Antibody variants against membrane-anchored ubiquitin-fold protein 2

The target was membrane-anchored ubiquitin-fold protein 2 from Arabidopsis thaliana.

Target sequence (residues named without a prefix): MAEVKDQLEIKFRLNDGSDIGPKLFPDATTVATLKETVVAQWPRDKENGPKTVKDVKLISAGRILENNKTVGDCRSPVGNFSGAVTTMHVIIQHQVTEKEKKKKKPKGDLKQNKCVCLCFGARC

Starting antibody Fv (heavy chain H: and light chain L:, each numbered sequentially): VH: QVQLVQSGAEVKKPGASVKVSCKASGYTFTIYFIHWVRQAPGQGLEWMGYINPDNGGTKYNEKFKGKATMTSDTSASTAYMELSSLRSDDTAVYYCARGDIILSMALDYWGQGTTVTVSS VL: DIVMTQSPSTLSASVGDRVTITCKASQSIRNYLAWYQQKPGKAPKLLISDASSLASGVPSRFSGSGSGTEFTLTISSLQPDDFATYFCQQSYSFPFTFGQGTKLEIK

The predicted pose of the binder on its target:
Amino acid sequence: MAEVKDQLEIKFRLNDGSDIGPKLFPDATTVATLKETVVAQWPRDKENGPKTVKDVKLISAGRILENNKTVGDCRSPVGNFSGAVTTMHVIIQHQVTEKEKKKKKPKGDLKQNKCVCLCFGARC
Amino acid sequence: QVQLVQSGAEVKKPGASVKVSCKASGYTFTIYFIHWVRQAPGQGLEWMGYINPDNGGTKYNEKFKGKATMTSDTSASTAYMELSSLRSDDTAVYYCARGDIILSMALDYWGQGTTVTVSS
Amino acid sequence: DIVMTQSPSTLSASVGDRVTITCKASQSIRNYLAWYQQKPGKAPKLLISDASSLASGVPSRFSGSGSGTEFTLTISSLQPDDFATYFCQQSYSFPFTFGQGTKLEIK
């Protein structure tokens, strides 16, 4: 017999097949806080991790989760078994601002690395 | 430095209410839960519940439903707990503490405690 | 509710001793267990989270182990500052519950 729990055990699946977690999250936890957990727990040995919540998308059951929704909003309506772990897929999309192109005057910004060039809106 | 500073001690008559405050500083108030824990004289610790300041979401220990009301004011970085219909067995020290989801809701920073004494 | 039972309730020891405190859960809590130290008149202080992860600023003589239903807190060489009451807490299931405490006293 399935029982409704007030919290959900979640693991975050990265694109290389590794996971962050699992961790228990209360139903009142926002999706924004889930994304903050991904940022804070990003493995130190992996490159190109997210810098802010804005860099992170979470996918559950084929849907992109909205920041203002809660874990309770995302749980299955059928209920949860004890020990069940929900997998959320992580997509990292780094933010690039158009302001950086105007700041790049020839003499002032020429020492920018190629990664910065790829992140500018013109070529990134 | 992370700090939780609670309001001062209270002496109340049975039937009254009390509102304990917990002011947070040194971190972003909305990204951590605030838990309330009580300790009756000479006794152990008892979890009362928590609030998520980001959206006001609460979870109460059933034992304290109807007794305790937890709220927060994000503009003041302050959490509150109100105890209603006080009885002598509500005499205790009440702690607020920060719950960190990354630490599986371990309580990594605690307020200094607020003593509430209920006597005739 | 998950009942957390600590043993012993009181432990007498000398500076330099190795001490072990046990916490038993009435059902599996996986590794969702924390340990706290409390001195008289003070708020508790987090020592260990996730059964074995040492909290920031806590001396390395403290360690935690266990999973499922049985957990231990070990102090490898007791210091004068370590005489206090110790509590375990589970965060697996609501309501979160504490053990009844273990008072560590000077022999």

All structures and binding outcomes described here were predicted by computer, and none was measured.

The first design combined H:S104G with L:A55Q and ranked about level with the start, which remained the running best. Glycine removed the hydroxyl through which H:Ser104 had hydrogen-bonded to the target's Lys23, and the salt bridge from L:Asp50 to that lysine also went. Position L:55 made no steady contact either way. The links to Lys23 may have been dispensable, or offset by new light-chain contacts with Lys5 and Gln7.

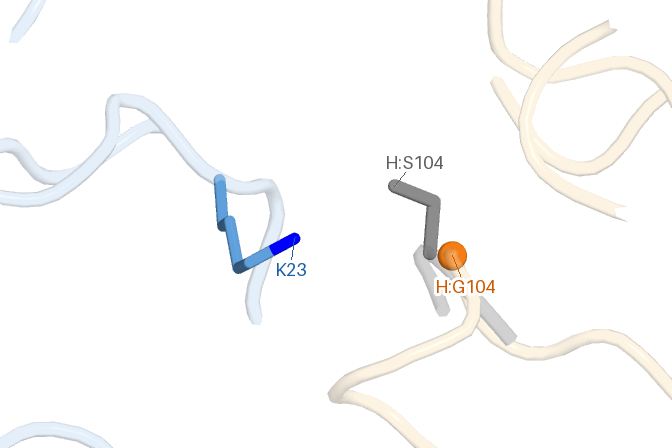
H:S104G beside Lys23, with the old side chain in gray, the new one in orange and the target in blue. Dashes in these pictures mark polar contacts in a single prediction; the text follows the consensus of the predictions, so the two can differ.

Pairing H:D54Y with L:Y32L gave a design that ranked worse. H:Asp54 had only grazed Thr30, whereas tyrosine lay against Thr30, Ala32 and Asn68. Leucine at L:32 still met Leu24 but could not supply tyrosine's hydrogen bond to Glu9, and H:Asn55 lost its bond to the Ala28 backbone. These polar losses may have outweighed the added packing.

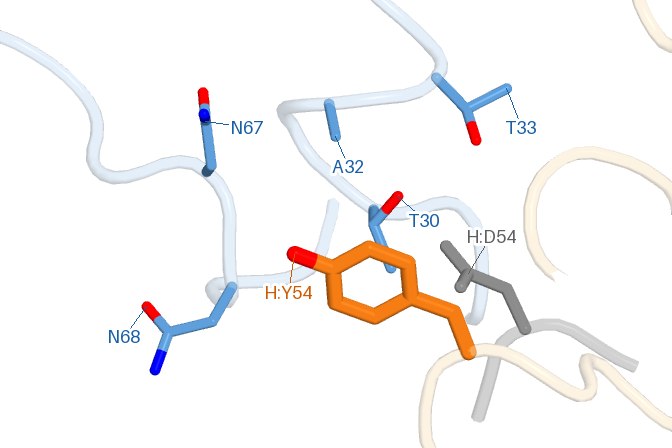
H:D54Y with target residues Thr30, Ala32 and Asn68.

The replacements H:I102Y and L:F96S left the ranking essentially unchanged. H:Ile102 had touched Gln41 and bonded to Lys23 through its backbone. Tyrosine spread across Ile20, Lys23, Thr37 and Gln41 but lacked that bond, while serine at L:96 gave up a faint contact with Gln7. Neither replacement was kept.

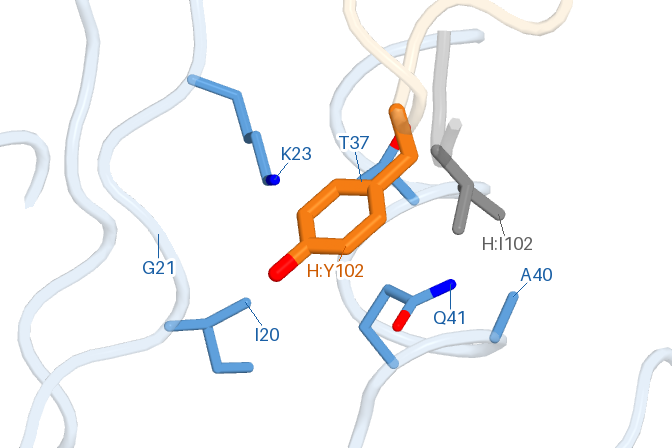
H:I102Y among target residues Ile20, Lys23, Thr37 and Gln41.

With H:F33S and L:F94Y, the antibody was less likely to bind, by the model. Tyrosine at L:94 rested on Asp6 and Gln7 as phenylalanine had, but serine at H:33 lost the contact with Pro26. H:Tyr50 also left Pro26, and H:Asn52 and H:Asn55 lost their bonds to the Ala28 backbone. Aromatic rings pack well against proline, so removing one was the likelier cause.

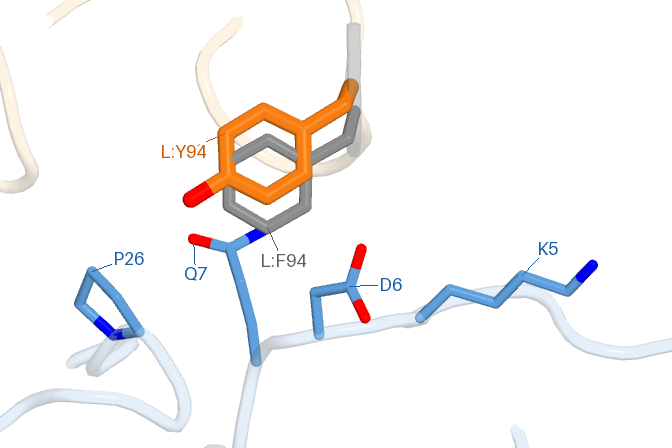
L:F94Y with target residues Lys5, Asp6, Gln7 and Pro26.

A design carrying L:Y32E and L:S53K ranked far worse, and the model could not place it on the target with confidence. L:Ser53 had made no steady contact, while L:Tyr32 had bonded to Glu9 and covered Leu24. A glutamate there would lack the ring and bring a like charge near Glu9, a plausible but unconfirmed explanation.

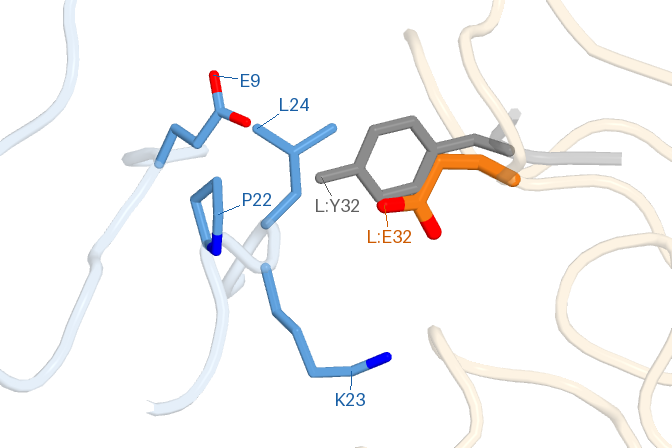
L:Y32E with target residues Glu9, Pro22, Lys23 and Leu24.

Next came H:I31F with L:R30K, which made no real difference to the ranking. Lysine preserved arginine's salt bridge to Glu9. H:Ile31 had barely reached Glu36, whereas phenylalanine met Asp109, Lys111, Gln112 and Asn113 toward the target's C terminus. That stretch may be too flexible to reward contact, and H:Phe33 meanwhile came away from Pro26.

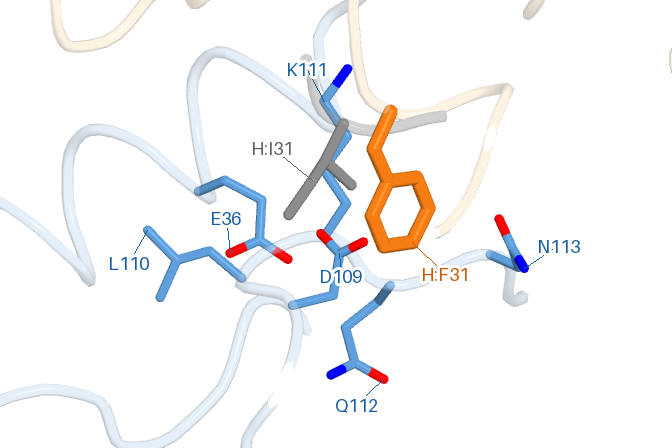
H:I31F with target residues Glu36 and Asp109 through Asn113.

Combining H:F33W and L:Y32N made binding far less likely, by the model. No reliable arrangement of the complex emerged, so new contacts could not be read. The original rings had covered Pro26 and Leu24, respectively. Either replacement could have been responsible, although every design so far that removed L:Tyr32 had fallen behind.

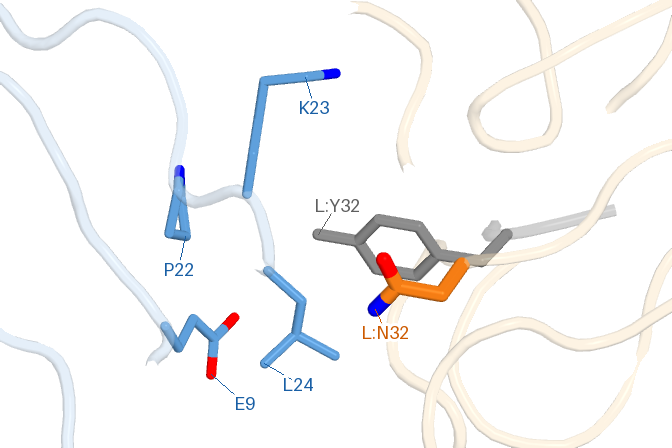
L:Y32N with target residues Glu9, Pro22, Lys23 and Leu24.

The design with H:N52Y and H:I101V ranked far better than the start and became the running best. H:Asn52 had bonded to the Ala28 backbone. Tyrosine instead lay along Ala28, Thr29 and Thr30, hydrogen-bonding to Thr33 and to the backbone and side chain of Thr30. Valine at H:101 kept isoleucine's contact with Phe25 but not those with Pro26 and Thr29. A ring tipped with a hydroxyl seemed well suited to this threonine-rich patch, though neither replacement was tested alone.

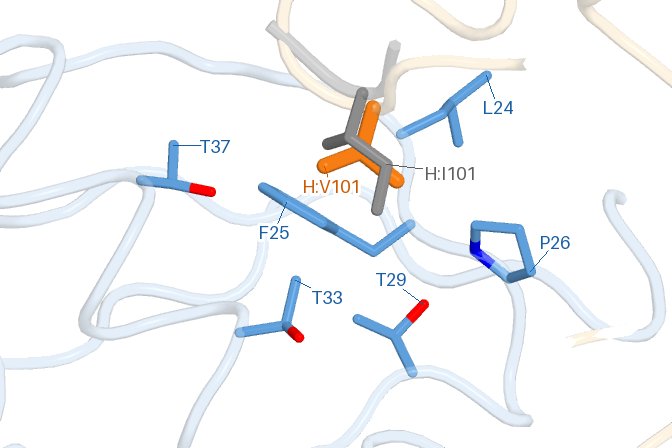
H:I101V with target residues Phe25, Pro26 and Thr29.

On that background, H:I31L alone ranked about the same and was set aside. Isoleucine had brushed Thr33, and leucine brushed Thr33 and Glu36, so the change in branching added little. Some contacts elsewhere dropped out without evident cost, including the bond from H:Tyr52 to the Thr30 backbone.

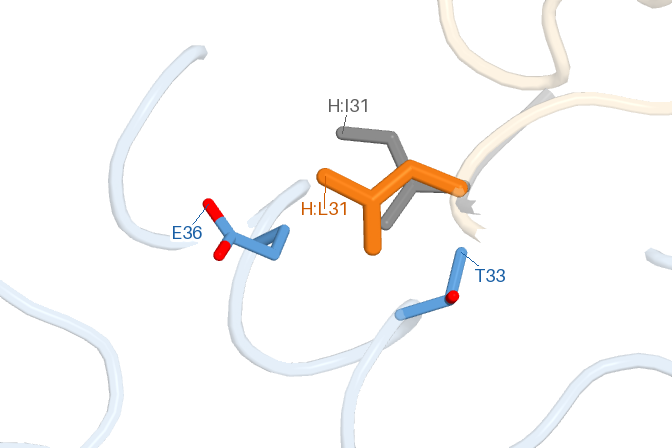
H:I31L near target residues Thr33 and Glu36.

When H:I31L was joined by H:G57A, the design ranked better, and both replacements entered the running best. Leucine now settled against Glu36, and the L:Ser91 backbone gained a bond to Gln7. Alanine at H:57, like glycine, only skimmed Ala28. Since leucine alone had not helped, alanine or the combination apparently mattered. Alanine may have stiffened its loop, as its own contacts offered no explanation.

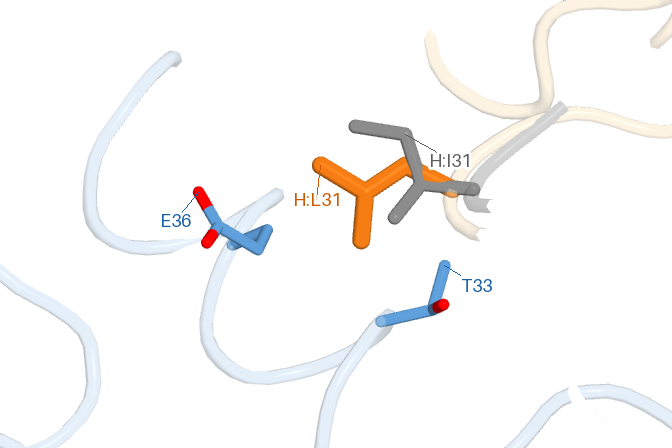
H:I31L with target residues Thr33 and Glu36.

The single replacement H:F33W ranked on a par with the running best and was not kept. Tryptophan retained phenylalanine's packing on Pro26 and Thr29 and added Thr33. A larger ring was therefore tolerated here, which pointed toward L:Y32N as the trouble in the earlier pairing, although the background had since changed.

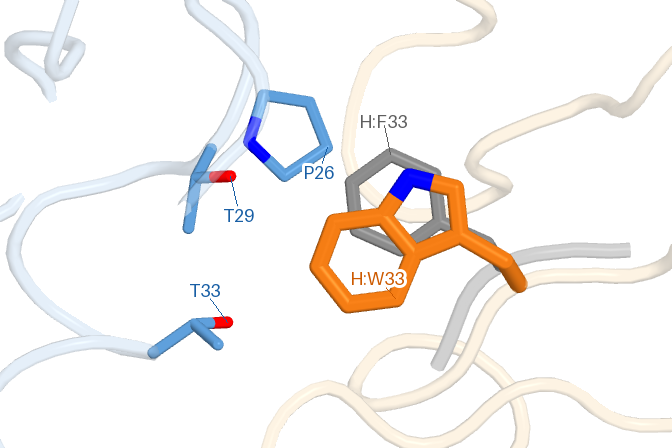
H:F33W with target residues Pro26, Thr29 and Thr33.

Together, H:F33S and H:I102Y ranked far worse. Serine abandoned Pro26 and Thr29, and H:Tyr52 lost its hold on Thr30 while gaining a bond to Thr29. Tyrosine at H:102 kept the backbone bond to Lys23 and packed against Lys23, Thr37 and Gln41. Both designs containing H:Ser33 had now fared poorly, suggesting that a ring there also supported the neighboring loop.

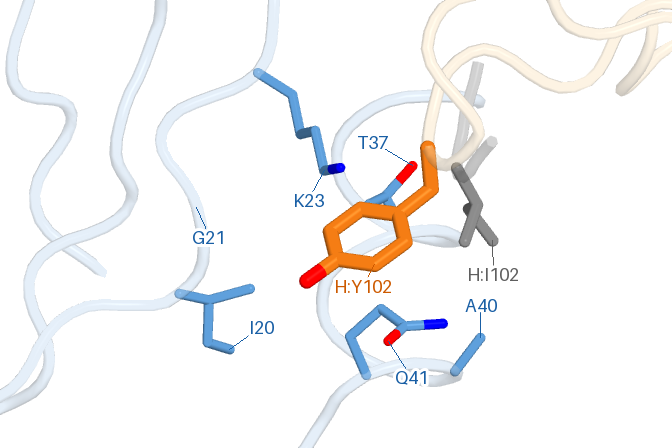
H:I102Y with target residues Ile20, Lys23, Thr37 and Gln41.

By the model, H:D54A made binding slightly more likely, and it was carried forward. In the running best, aspartate had packed against Thr30 and hydrogen-bonded to it, whereas alanine hardly touched it. The contacts did not explain the small gain, but alanine may have avoided the cost of stripping water from a charge.

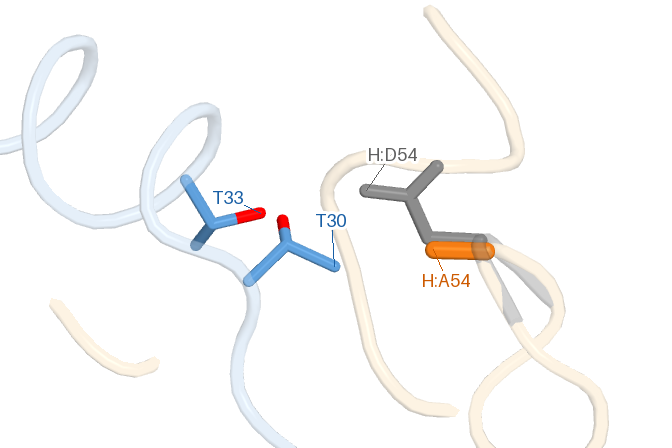
H:D54A beside target residues Thr30 and Thr33.

With H:V101Y the ranking held steady, so valine stayed. Tyrosine traded valine's contact with Phe25 for Thr33, Glu36 and Thr37 on the target's helix. H:Ile102 lost its own contact with Thr37, and L:Asp50 its salt bridge to Lys23, so gains and losses may have cancelled.

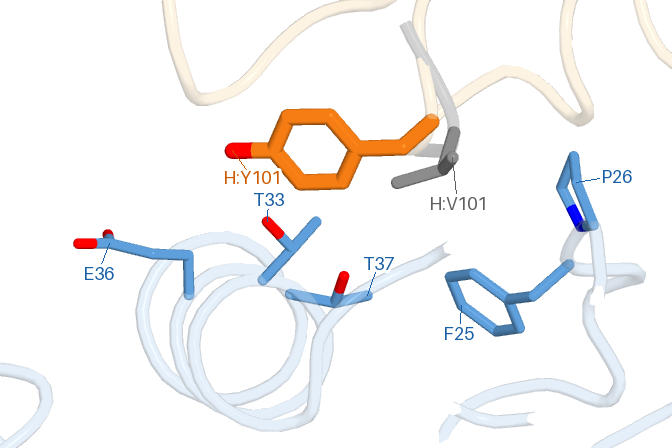
H:V101Y with target residues Phe25, Thr33, Glu36 and Thr37.

A design with L:R30N and L:S93R ranked neither better nor worse, and was not retained. Asparagine gave up the salt bridge to Glu9, while arginine at L:93 leaned on Glu3, which serine had scarcely reached. Either that salt bridge contributed little or the new packing made up for it.

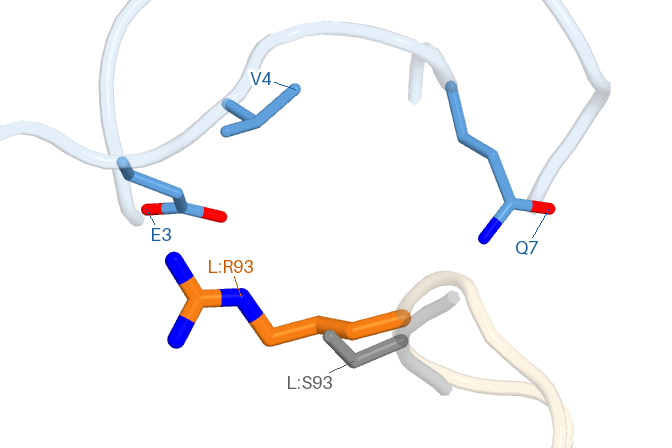
L:S93R with target residues Glu3, Val4 and Gln7.

Introducing H:L31K and H:V101I produced a design that ranked worse. Lysine kept leucine's packing on Glu36 and added a salt bridge. Isoleucine reached Thr29 as well as Phe25, while H:Ile102 lost Thr37. The contacts gave no clear reason for the decline, though exposed salt bridges often yield little because water competes for both charges.

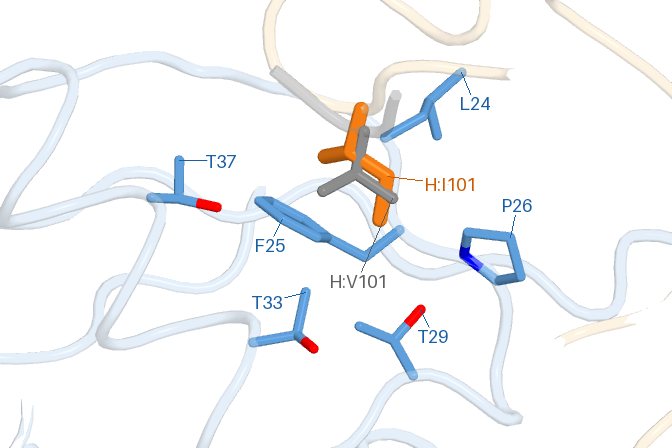
H:V101I with target residues Phe25, Thr29 and Thr37.

The best design overall carried H:I31L, H:N52Y, H:D54A, H:G57A and H:I101V. It ranked far better than the start, and its interface was predicted with confidence.

Final sequence: VH: QVQLVQSGAEVKKPGASVKVSCKASGYTFTLYFIHWVRQAPGQGLEWMGYIYPANGATKYNEKFKGKATMTSDTSASTAYMELSSLRSDDTAVYYCARGDVILSMALDYWGQGTTVTVSS VL: DIVMTQSPSTLSASVGDRVTITCKASQSIRNYLAWYQQKPGKAPKLLISDASSLASGVPSRFSGSGSGTEFTLTISSLQPDDFATYFCQQSYSFPFTFGQGTKLEIK

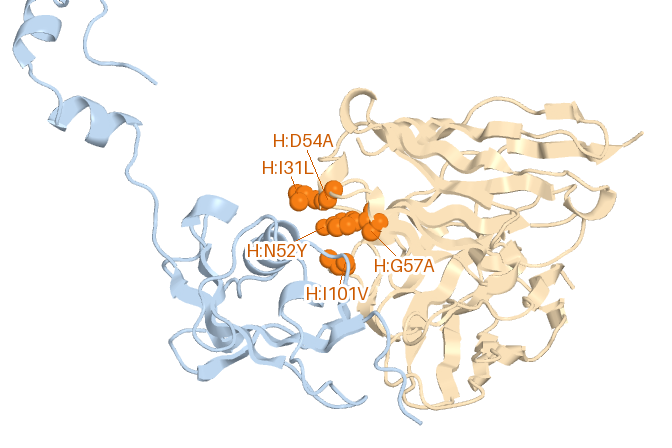
The whole final complex, with the target in pale blue, the binder in pale orange and side chains that differ from the start as orange spheres.

The predictions favored an interface built around aromatic side chains: H:Phe33 and H:Tyr50 against Pro26, H:Tyr52 along Ala28 to Thr30 and bonded to Thr33, and L:Tyr32 spanning Leu24 and Glu9. The largest gain came from H:Tyr52 together with H:Val101, which rested on Phe25. Smaller gains came with alanine at H:54, and with alanine at H:57 alongside H:Leu31. Around this center, H:Ile102, H:Ser104 and L:Asp50 held Lys23, L:Arg30 paired with Glu9, and H:Lys59, L:Tyr92 and L:Phe94 engaged the Asp6 and Gln7 region, though several of these contacts could be traded without a change in rank.

The model disfavored designs with serine in place of the ring at H:33, or with leucine, glutamate or asparagine at L:32, although each came with another replacement. It also disfavored H:Lys31 paired with H:Ile101. Extra bulk or an added salt bridge did not reliably improve the ranking, so the predictions favored preserving the central rings over simply reaching more of the target.